Researcher: The surface this nanobody covers is mostly helical, with adjoining loops and the C-terminal tail, on a DUF7344 domain-containing protein from Halalkalicoccus paucihalophilus.

The target is: MTERNPVSPITLSLETIFELLSERRRRYTLYALYETENDGIYLDEPASHVAQLEAPDDQSSTEPVEPYLQEQCLPTLADANVINYDPRTNAVHYWQNPSLEEWVEHAAFKENKLDW

The starting binder is: QVQLQESGGGLVQAGSSLRLACAATGSVSRIIVIGWYRQAPGKQRGMVAIIYKAGSIEYADSVKGRFTISRDNAKNTVYLQMNSLKPEDTATYYCHALTLGPPGSPGPFDNYWGQGTQVTVSS

Predicted complex (target, then binder):
């Protein structure tokens, strides 16, 4: 049986939600982690997903994705209790947070350009 | 992969009602937004009504108060109840779904469209 991600007991303030969503790579990381049903993953999986999200744009960053996530995005998400992150092993465990997820859905929709 | 099948379109007189249905199959758990767009001849396709997985709903201004989007999670089906129909509502109506891929999947964002159902409102 696959263990489901636990729901965070913390209700995030609007200020915190907007701070988490203010940076493009942090949004992409959240999209990669959104409602995952797993026992935990390692940094390389969300990093690969973020790189895929960046590849269609000229915004494929000059900064490598894994170090940026490791040094900035994942610690920020962990401080907000969105994930548990072990920098020793690079293990990541996502916490479900319904209030944040609602805003992530809106952000993902706005960033997804519809083409005909 | 998600497949969307619309039904419920038709020809009606102004002031009538119609109910559209969009049945979703496949990887439906990955849908984060689903809803309805419409396109009249010579116009760009535009949003009519969408519902987010978390439950938020958005409507185009032109349909607020007349159209209601809803979903039945047991049937994986999204409905558009269209009341007080006007000739301006004449269009092909398309169901659209946006999915997010889980870690390890091939695509982060995927857009799926139904084949469309025609709604024609005569004066």
């Amino acid at each position: 049986m696959t263990e489901r991600n636990p729901v965070s007991p913390i209700t995030l303030s609007l200020e915190t939600i907007f701070e988490l969503l203010s940076e493009r790579r942090r949004r992409y990381t959240l999209y990669a982690l959104y409602e995952t049903e797993n026992d935990g993953i390692y940094l390389d999986e969300p990093a690969s997903h973020v790189a895929q999200l960046e590849a269609p744009d000229d915004q494929s960053s000059t900064e490598p994705v894994e170090p940026y996530l490791q040094e900035q995005c994942l610690p920020t998400l962990a401080d907000a209790n969105v994930i548990n992150y072990d920098p020793r092993t690079n293990a990541v465990h996502y916490w479900q947070n319904p209030s944040l997820e609602e805003w992530v859905e809106h952000a993902a929709f706005k960033e997804n350009k519809l083409d005909w | 992969q998600v497949q969307l099948q619309e039904s419920g379109g038709g020809l009606v007189q102004a002031g009538s009602s119609l109910r559209l249905a969009c049945a979703a199959t496949g990887s439906v758990s990955r849908i984060i937004v689903i809803g309805w767009y419409r396109q009249a001849p010579g116009k760009q396709r535009g949003m009519v009504a969408i519902i987010y997985k978390a439950g938020s709903i958005e409507y185009a201004d032109s349909v607020k108060g007349r159209f209601t989007i809803s979903r039945d999670n047991a049937k994986n089906t999204v409905y558009l109840q269209m009341n007080s129909l006007k000739p301006e509502d004449t269009a092909t109506y398309y169901c659209h779904a946006l999915t997010l891929g889980p870690p390890g999947s091939p695509g982060p964002f995927d857009n799926y469209w139904g084949q469309g159902t025609q709604v024609t409102v005569s004066s």

Modeller: Structures and binding outcomes here are all computed, not measured. Numbering is sequential along each chain. The binder's CDR2 meets target E102, E105, H106 and F109, CDR3 reaches target Y31, H49 and L53, and the framework covers target L114 and W116.

Researcher: Do L100→I and N111→Y, both in CDR3, hurt predicted binding?

Modeller: Yes, it drops, so the start remains the running best. I100 keeps target Y31 and Y34 and adds E35. Y111 trades asparagine's hydrogen bond to target N112 for one to its backbone, and lies against N112, K113 and L114. Binder L98 loses target N112, but the contacts hardly explain the drop.

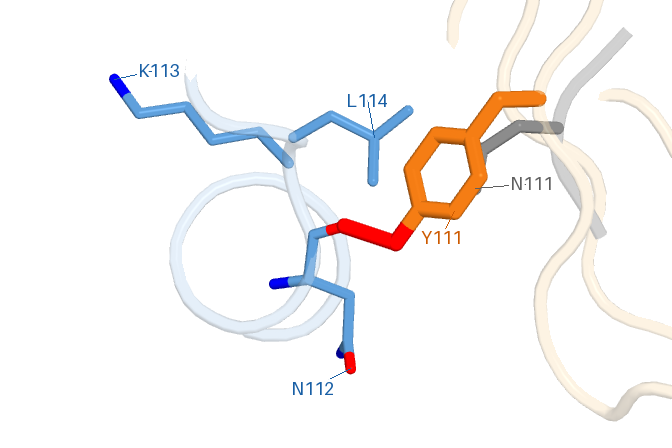
N111→Y beside target N112, K113 and L114, with the old side chain gray, the new orange and target residues blue. Here and below, any dashes link polar atoms that lie close in one sampled model; the description keeps to bonds found in a majority of the models.

Researcher: Is V33→R in CDR1 with L98→M in CDR3 an improvement or a regression?

Modeller: A large predicted regression, with no reliable pose. Both original side chains rest on target F109, and L98 also meets N112. A long, charged arginine may suit that hydrophobic spot poorly, though methionine could share the blame.

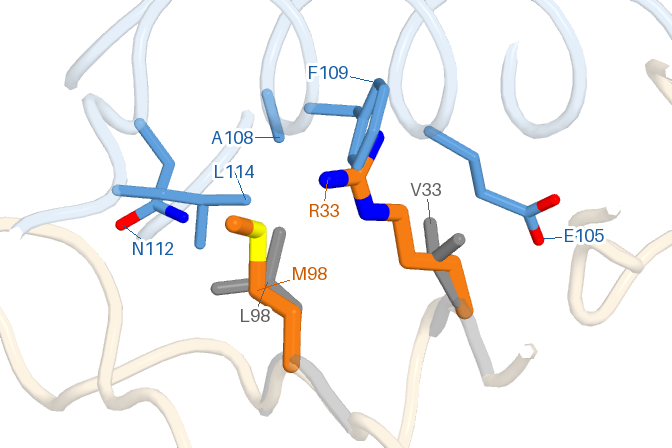
L98→M and V33→R, overlaid on the earlier pose, near target A108, F109 and N112.

Researcher: Do S56→R in CDR2, plus G107→D and P108→L in CDR3, leave binding unchanged?

Modeller: Yes, about unchanged in the prediction, so they are not kept. Serine's hydrogen bonds to target E102 and H106 give way to arginine leaning on H106. D107 finds no lasting partner, while L108 exchanges target H49 for Y28 and Y31, retaining L53. Gains and losses may cancel.

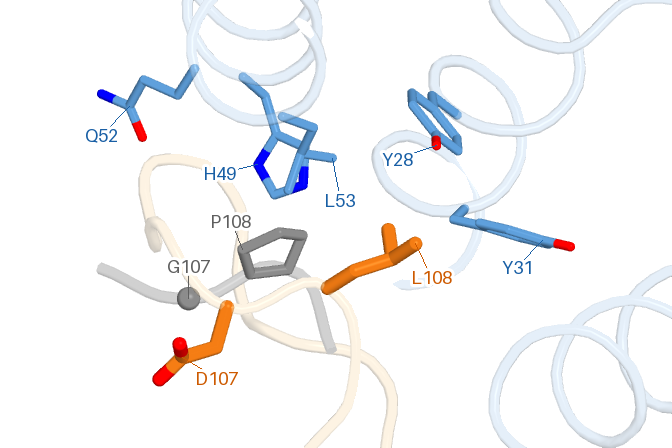
P108→L and G107→D near target Y28, Y31, H49 and L53.

Researcher: What happens with Y52→M in CDR2 and G101→Y and F109→Y in CDR3?

Modeller: Predicted binding deteriorates. M52 keeps tyrosine's neighbours but lacks the hydroxyl that bonds to target H106. Y101 only grazes target E35, and Y109 exchanges target A108 for N112. Binder K53 also loses its salt bridge to target E35. No single cause stands out.

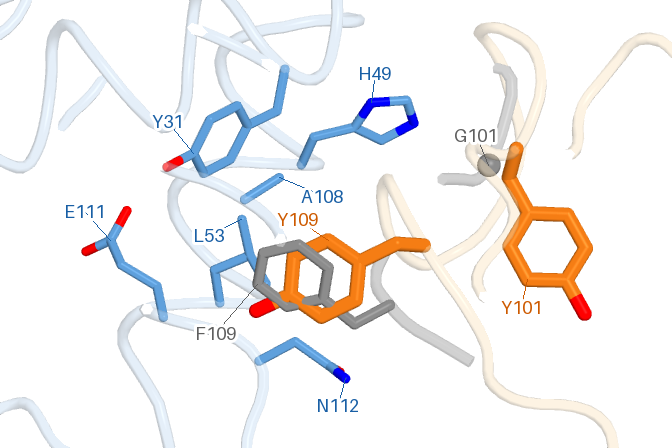
F109→Y and G101→Y near target Y31, H49, L53 and N112.

Researcher: How would binding shift with A54→I in CDR2 and G107→T?

Modeller: It is not expected to shift, and the running best stays. Like alanine, isoleucine touches target E102 and bonds to E105 through its backbone, now adding side-on packing against E105. T107 merely brushes target L53 and P56. The K53 salt bridge goes again, so it appears dispensable here.

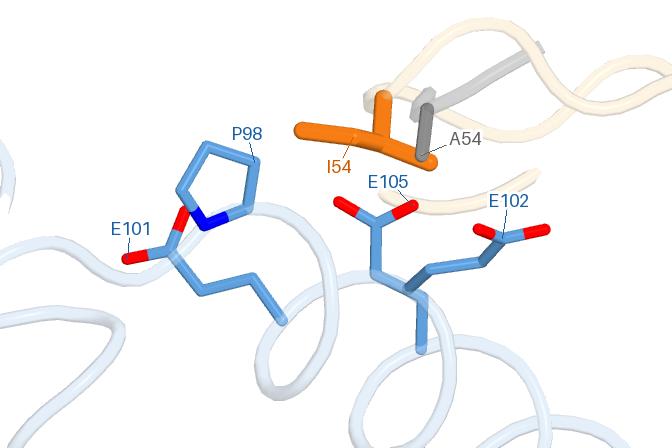
A54→I beside target E102 and E105.

Researcher: Could S56→D and N111→T give a tighter hold?

Modeller: No, the modelled hold is looser. D56 still bonds to target H106, but puts negative charge beside E102, serine's other partner, which probably repels it. The shorter T111 loses the hydrogen bond to target N112, and binder Y37 and H96 come off target L114.

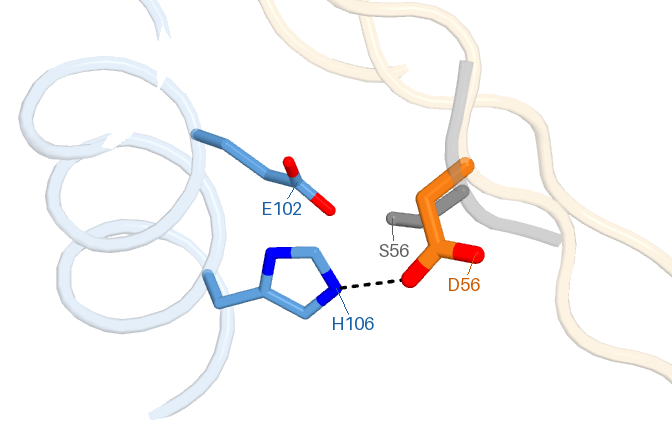
S56→D beside target E102 and H106.

Researcher: Do G101→A and G107→A hurt binding?

Modeller: No, they are predicted to help, and this becomes the running best. The alanines only skim target H49 and L53. Binder P108 gains target Y28, while binder F109 exchanges target L53 for E111. Alanine allows fewer backbone shapes than glycine, so the pair may steady CDR3.

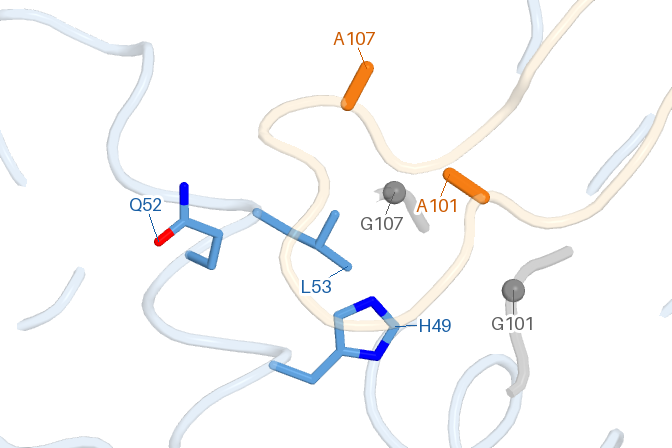
G101→A and G107→A near target H49, Q52 and L53.

Researcher: Is E58→N in CDR2, with P103→Y and F109→L in CDR3, an improvement or a regression?

Modeller: A predicted regression. Position 58 loses only a faint contact, and Y103 gains packing on target S48 and H49. Leucine at 109, however, keeps target A108 and N112 while losing Y31 and E111. The larger aromatic ring probably spans that site better.

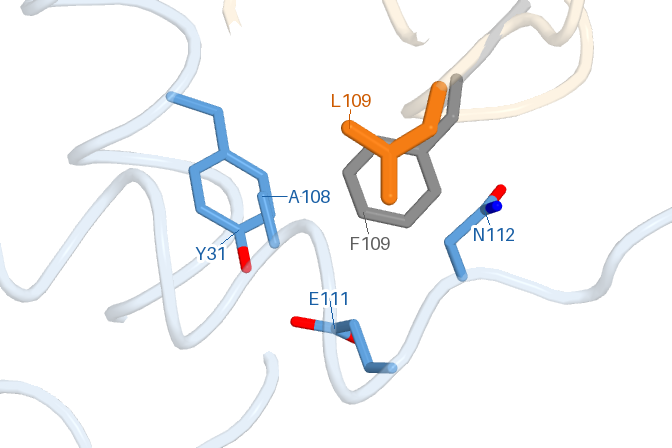
F109→L among target Y31, A108, E111 and N112.

Researcher: Do R30→S in CDR1 and P103→R leave binding unchanged?

Modeller: Yes, predicted binding is about level, and neither is kept. Either residue at 30 just grazes target E35. Where proline skims target H49, R103 forms a salt bridge with E45, but binder W113 loses target L114. The new charge pair brings no net gain here.

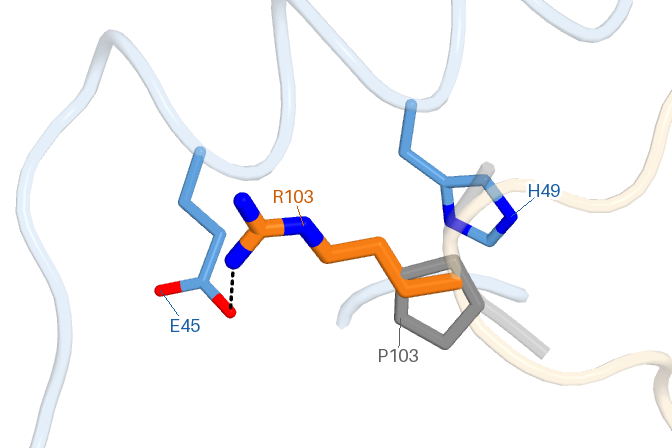
P103→R beside target E45 and H49.

Researcher: What happens with T99→R, P103→R and A107→G, all in CDR3?

Modeller: Predicted binding improves, and all three join the running best. R103 pairs with target E45, packs on H49 and bonds to it through its backbone, as A101 now does too. The restored G107 makes a backbone-to-backbone hydrogen bond with target Q52, and binder R30 bonds to the backbone of target Y31 and Y34. Position 99 has no lasting contact before or after. The loop seems better seated, though no swap earns sole credit.

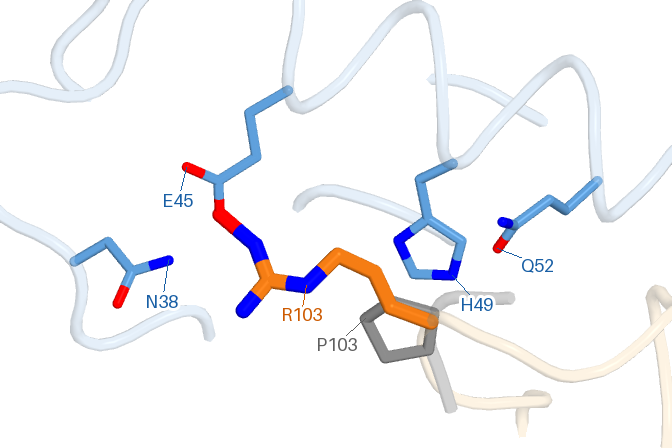
P103→R near target E45, H49 and Q52.

Researcher: How would binding shift with I50→M in CDR2, G107→D and P108→G?

Modeller: It is expected to weaken. M50 still meets target F109, but D107 loses the bond to target Q52, and G108 gives up proline's packing on Y28 and L53. Backbone bonds from binder A101 and G104 also vanish, suggesting the loop comes unseated.

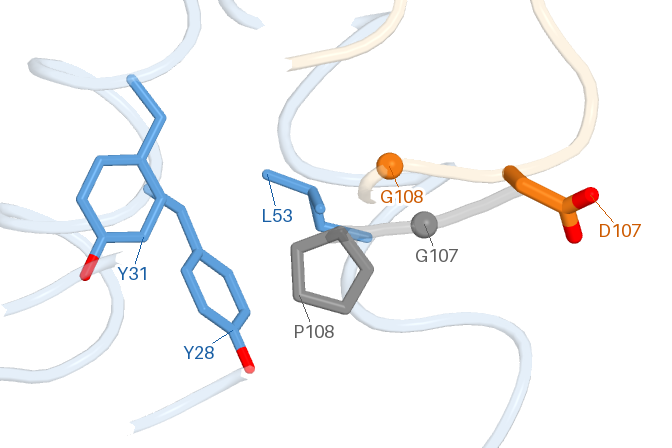
P108→G and G107→D near target Y28, Y31 and L53.

Researcher: Could R30→S, A101→R and R103→P give a tighter hold?

Modeller: No, a far looser one is predicted. S30 loses arginine's bonds to the target backbone. P103 still touches target E45 but has no charge for a salt bridge and no backbone NH to donate. Both 101 and 103 stop bonding to target H49, and the loop's bonds to Q52 disappear.

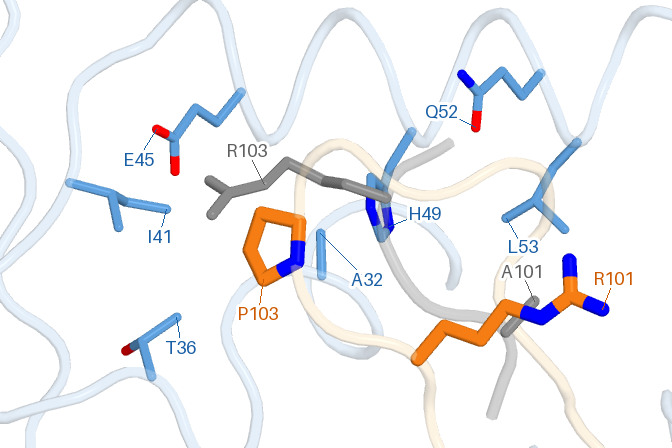
R103→P and A101→R near target E45, H49 and Q52.

Researcher: Do I50→T, with P106→A and N111→S in CDR3, hurt binding?

Modeller: Yes, in the prediction they do. Each smaller side chain gives something up: T50 leaves target F109, A106 scarcely reaches P56, and S111 loses N112 and L114. The framework also sheds contacts with target L114 and W116.

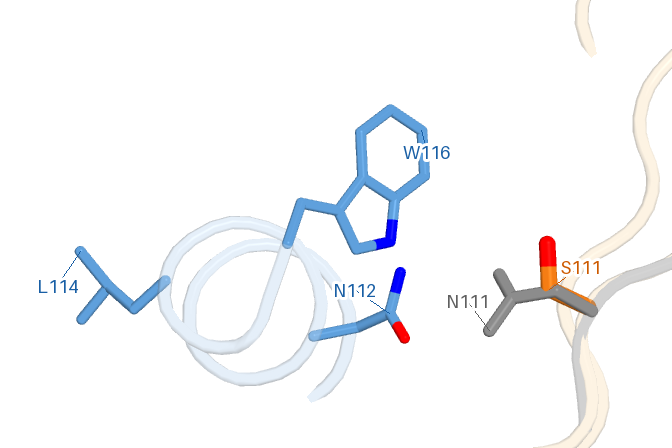
N111→S near target N112, L114 and W116.

Researcher: Is L98→D with F109→L an improvement or a regression?

Modeller: A large predicted regression, and the pose moves. D98 loses target N112 and sets a carboxylate against target F109, probably a costly place for charge. L109 loses target Y31, A108 and E111. Two new salt bridges elsewhere do not compensate.

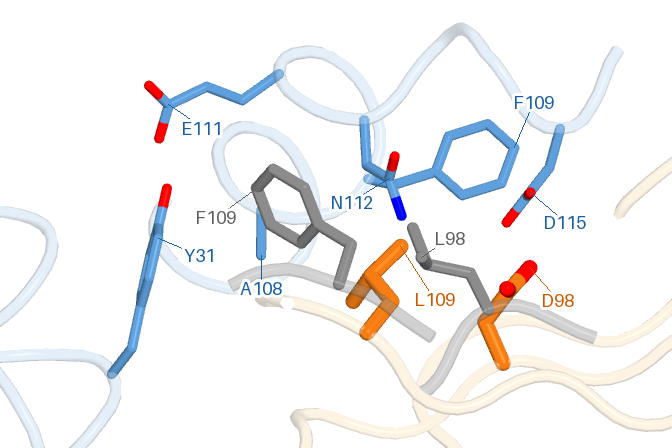
F109→L and L98→D near target Y31, A108, F109 and N112.

Researcher: Do R30→S and A54→S leave binding unchanged?

Modeller: No, predicted binding goes down. S54 adds a hydrogen bond to target E105, but neighbouring binder K53 loses its holds on target E35 and E105. S30 gives up the bonds to target Y31 and Y34. R30 lacked those when R30→S was part of a level step, which may explain the difference.

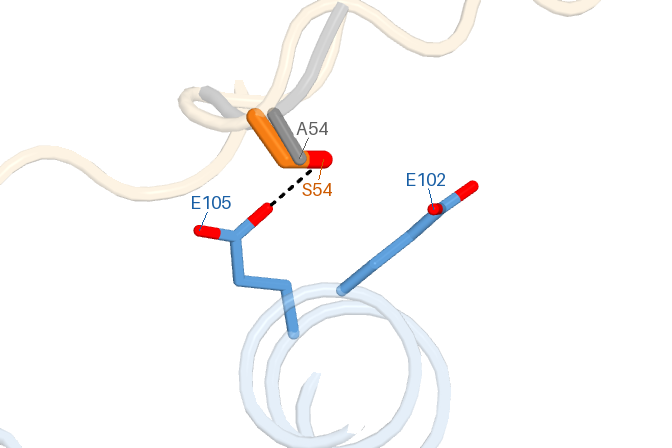
A54→S beside target E102 and E105.

Researcher: What happens with A54→I, plus L100→V and S105→G in CDR3?

Modeller: Predicted binding deteriorates sharply. I54 contacts the target as before, and G105 gains a backbone bond to target Q52. The shorter V100 keeps target Y31 but loses Y34, while binder R30 loses its bonds and I32 leaves target E105. Since A54→I was tolerated earlier, I suspect valine, without proof.

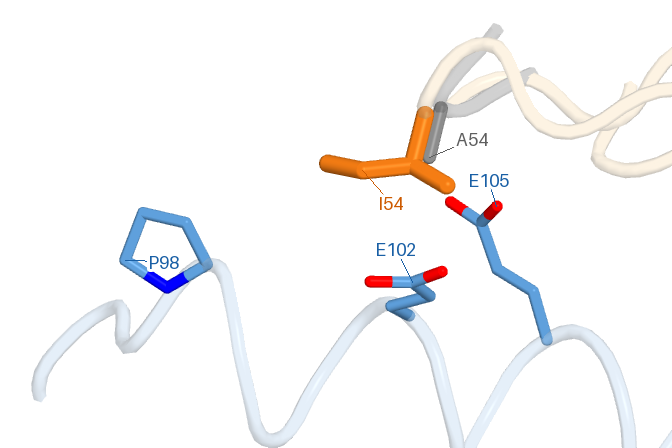
A54→I near target P98, E102 and E105.

Researcher: Which design is best overall?

Modeller: The one carrying T99→R, G101→A and P103→R, with glycine back at 107. Its interface is confidently modelled, and it is predicted to bind far better than the start: QVQLQESGGGLVQAGSSLRLACAATGSVSRIIVIGWYRQAPGKQRGMVAIIYKAGSIEYADSVKGRFTISRDNAKNTVYLQMNSLKPEDTATYYCHALRLAPRGSPGPFDNYWGQGTQVTVSS

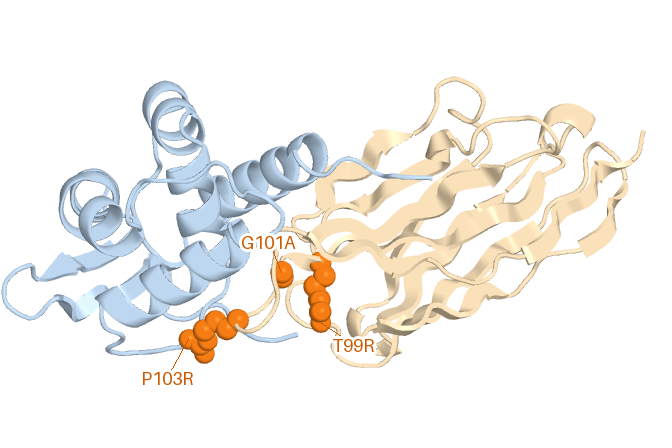
The whole final complex, target pale blue and binder pale orange, with side chains that differ from the start as orange spheres.

Researcher: What does this target want from a binder?

Modeller: Most swaps come in groups, so individual preferences are inferred. The predictions favor hydrophobic V33, I50 and L98, with aromatic Y52, around target F109. They favor binder L100 against target Y31 and Y34, and phenylalanine at binder 109 spanning target Y31 and A108. Binder N111 supplies an amide for target N112, while framework Y37, R45 and W113 cover the tail.

They also favor a CDR3 seated on target E45, H49 and Q52, through positive R103, small A101 and G107, with P108 on target Y28 and L53. Arginine at binder 30 suits the nearby target backbone. Avoid charge against target F109, an acid facing target E102, and trimming the side chains that pack the interface. An extra contact is not enough when established ones are lost.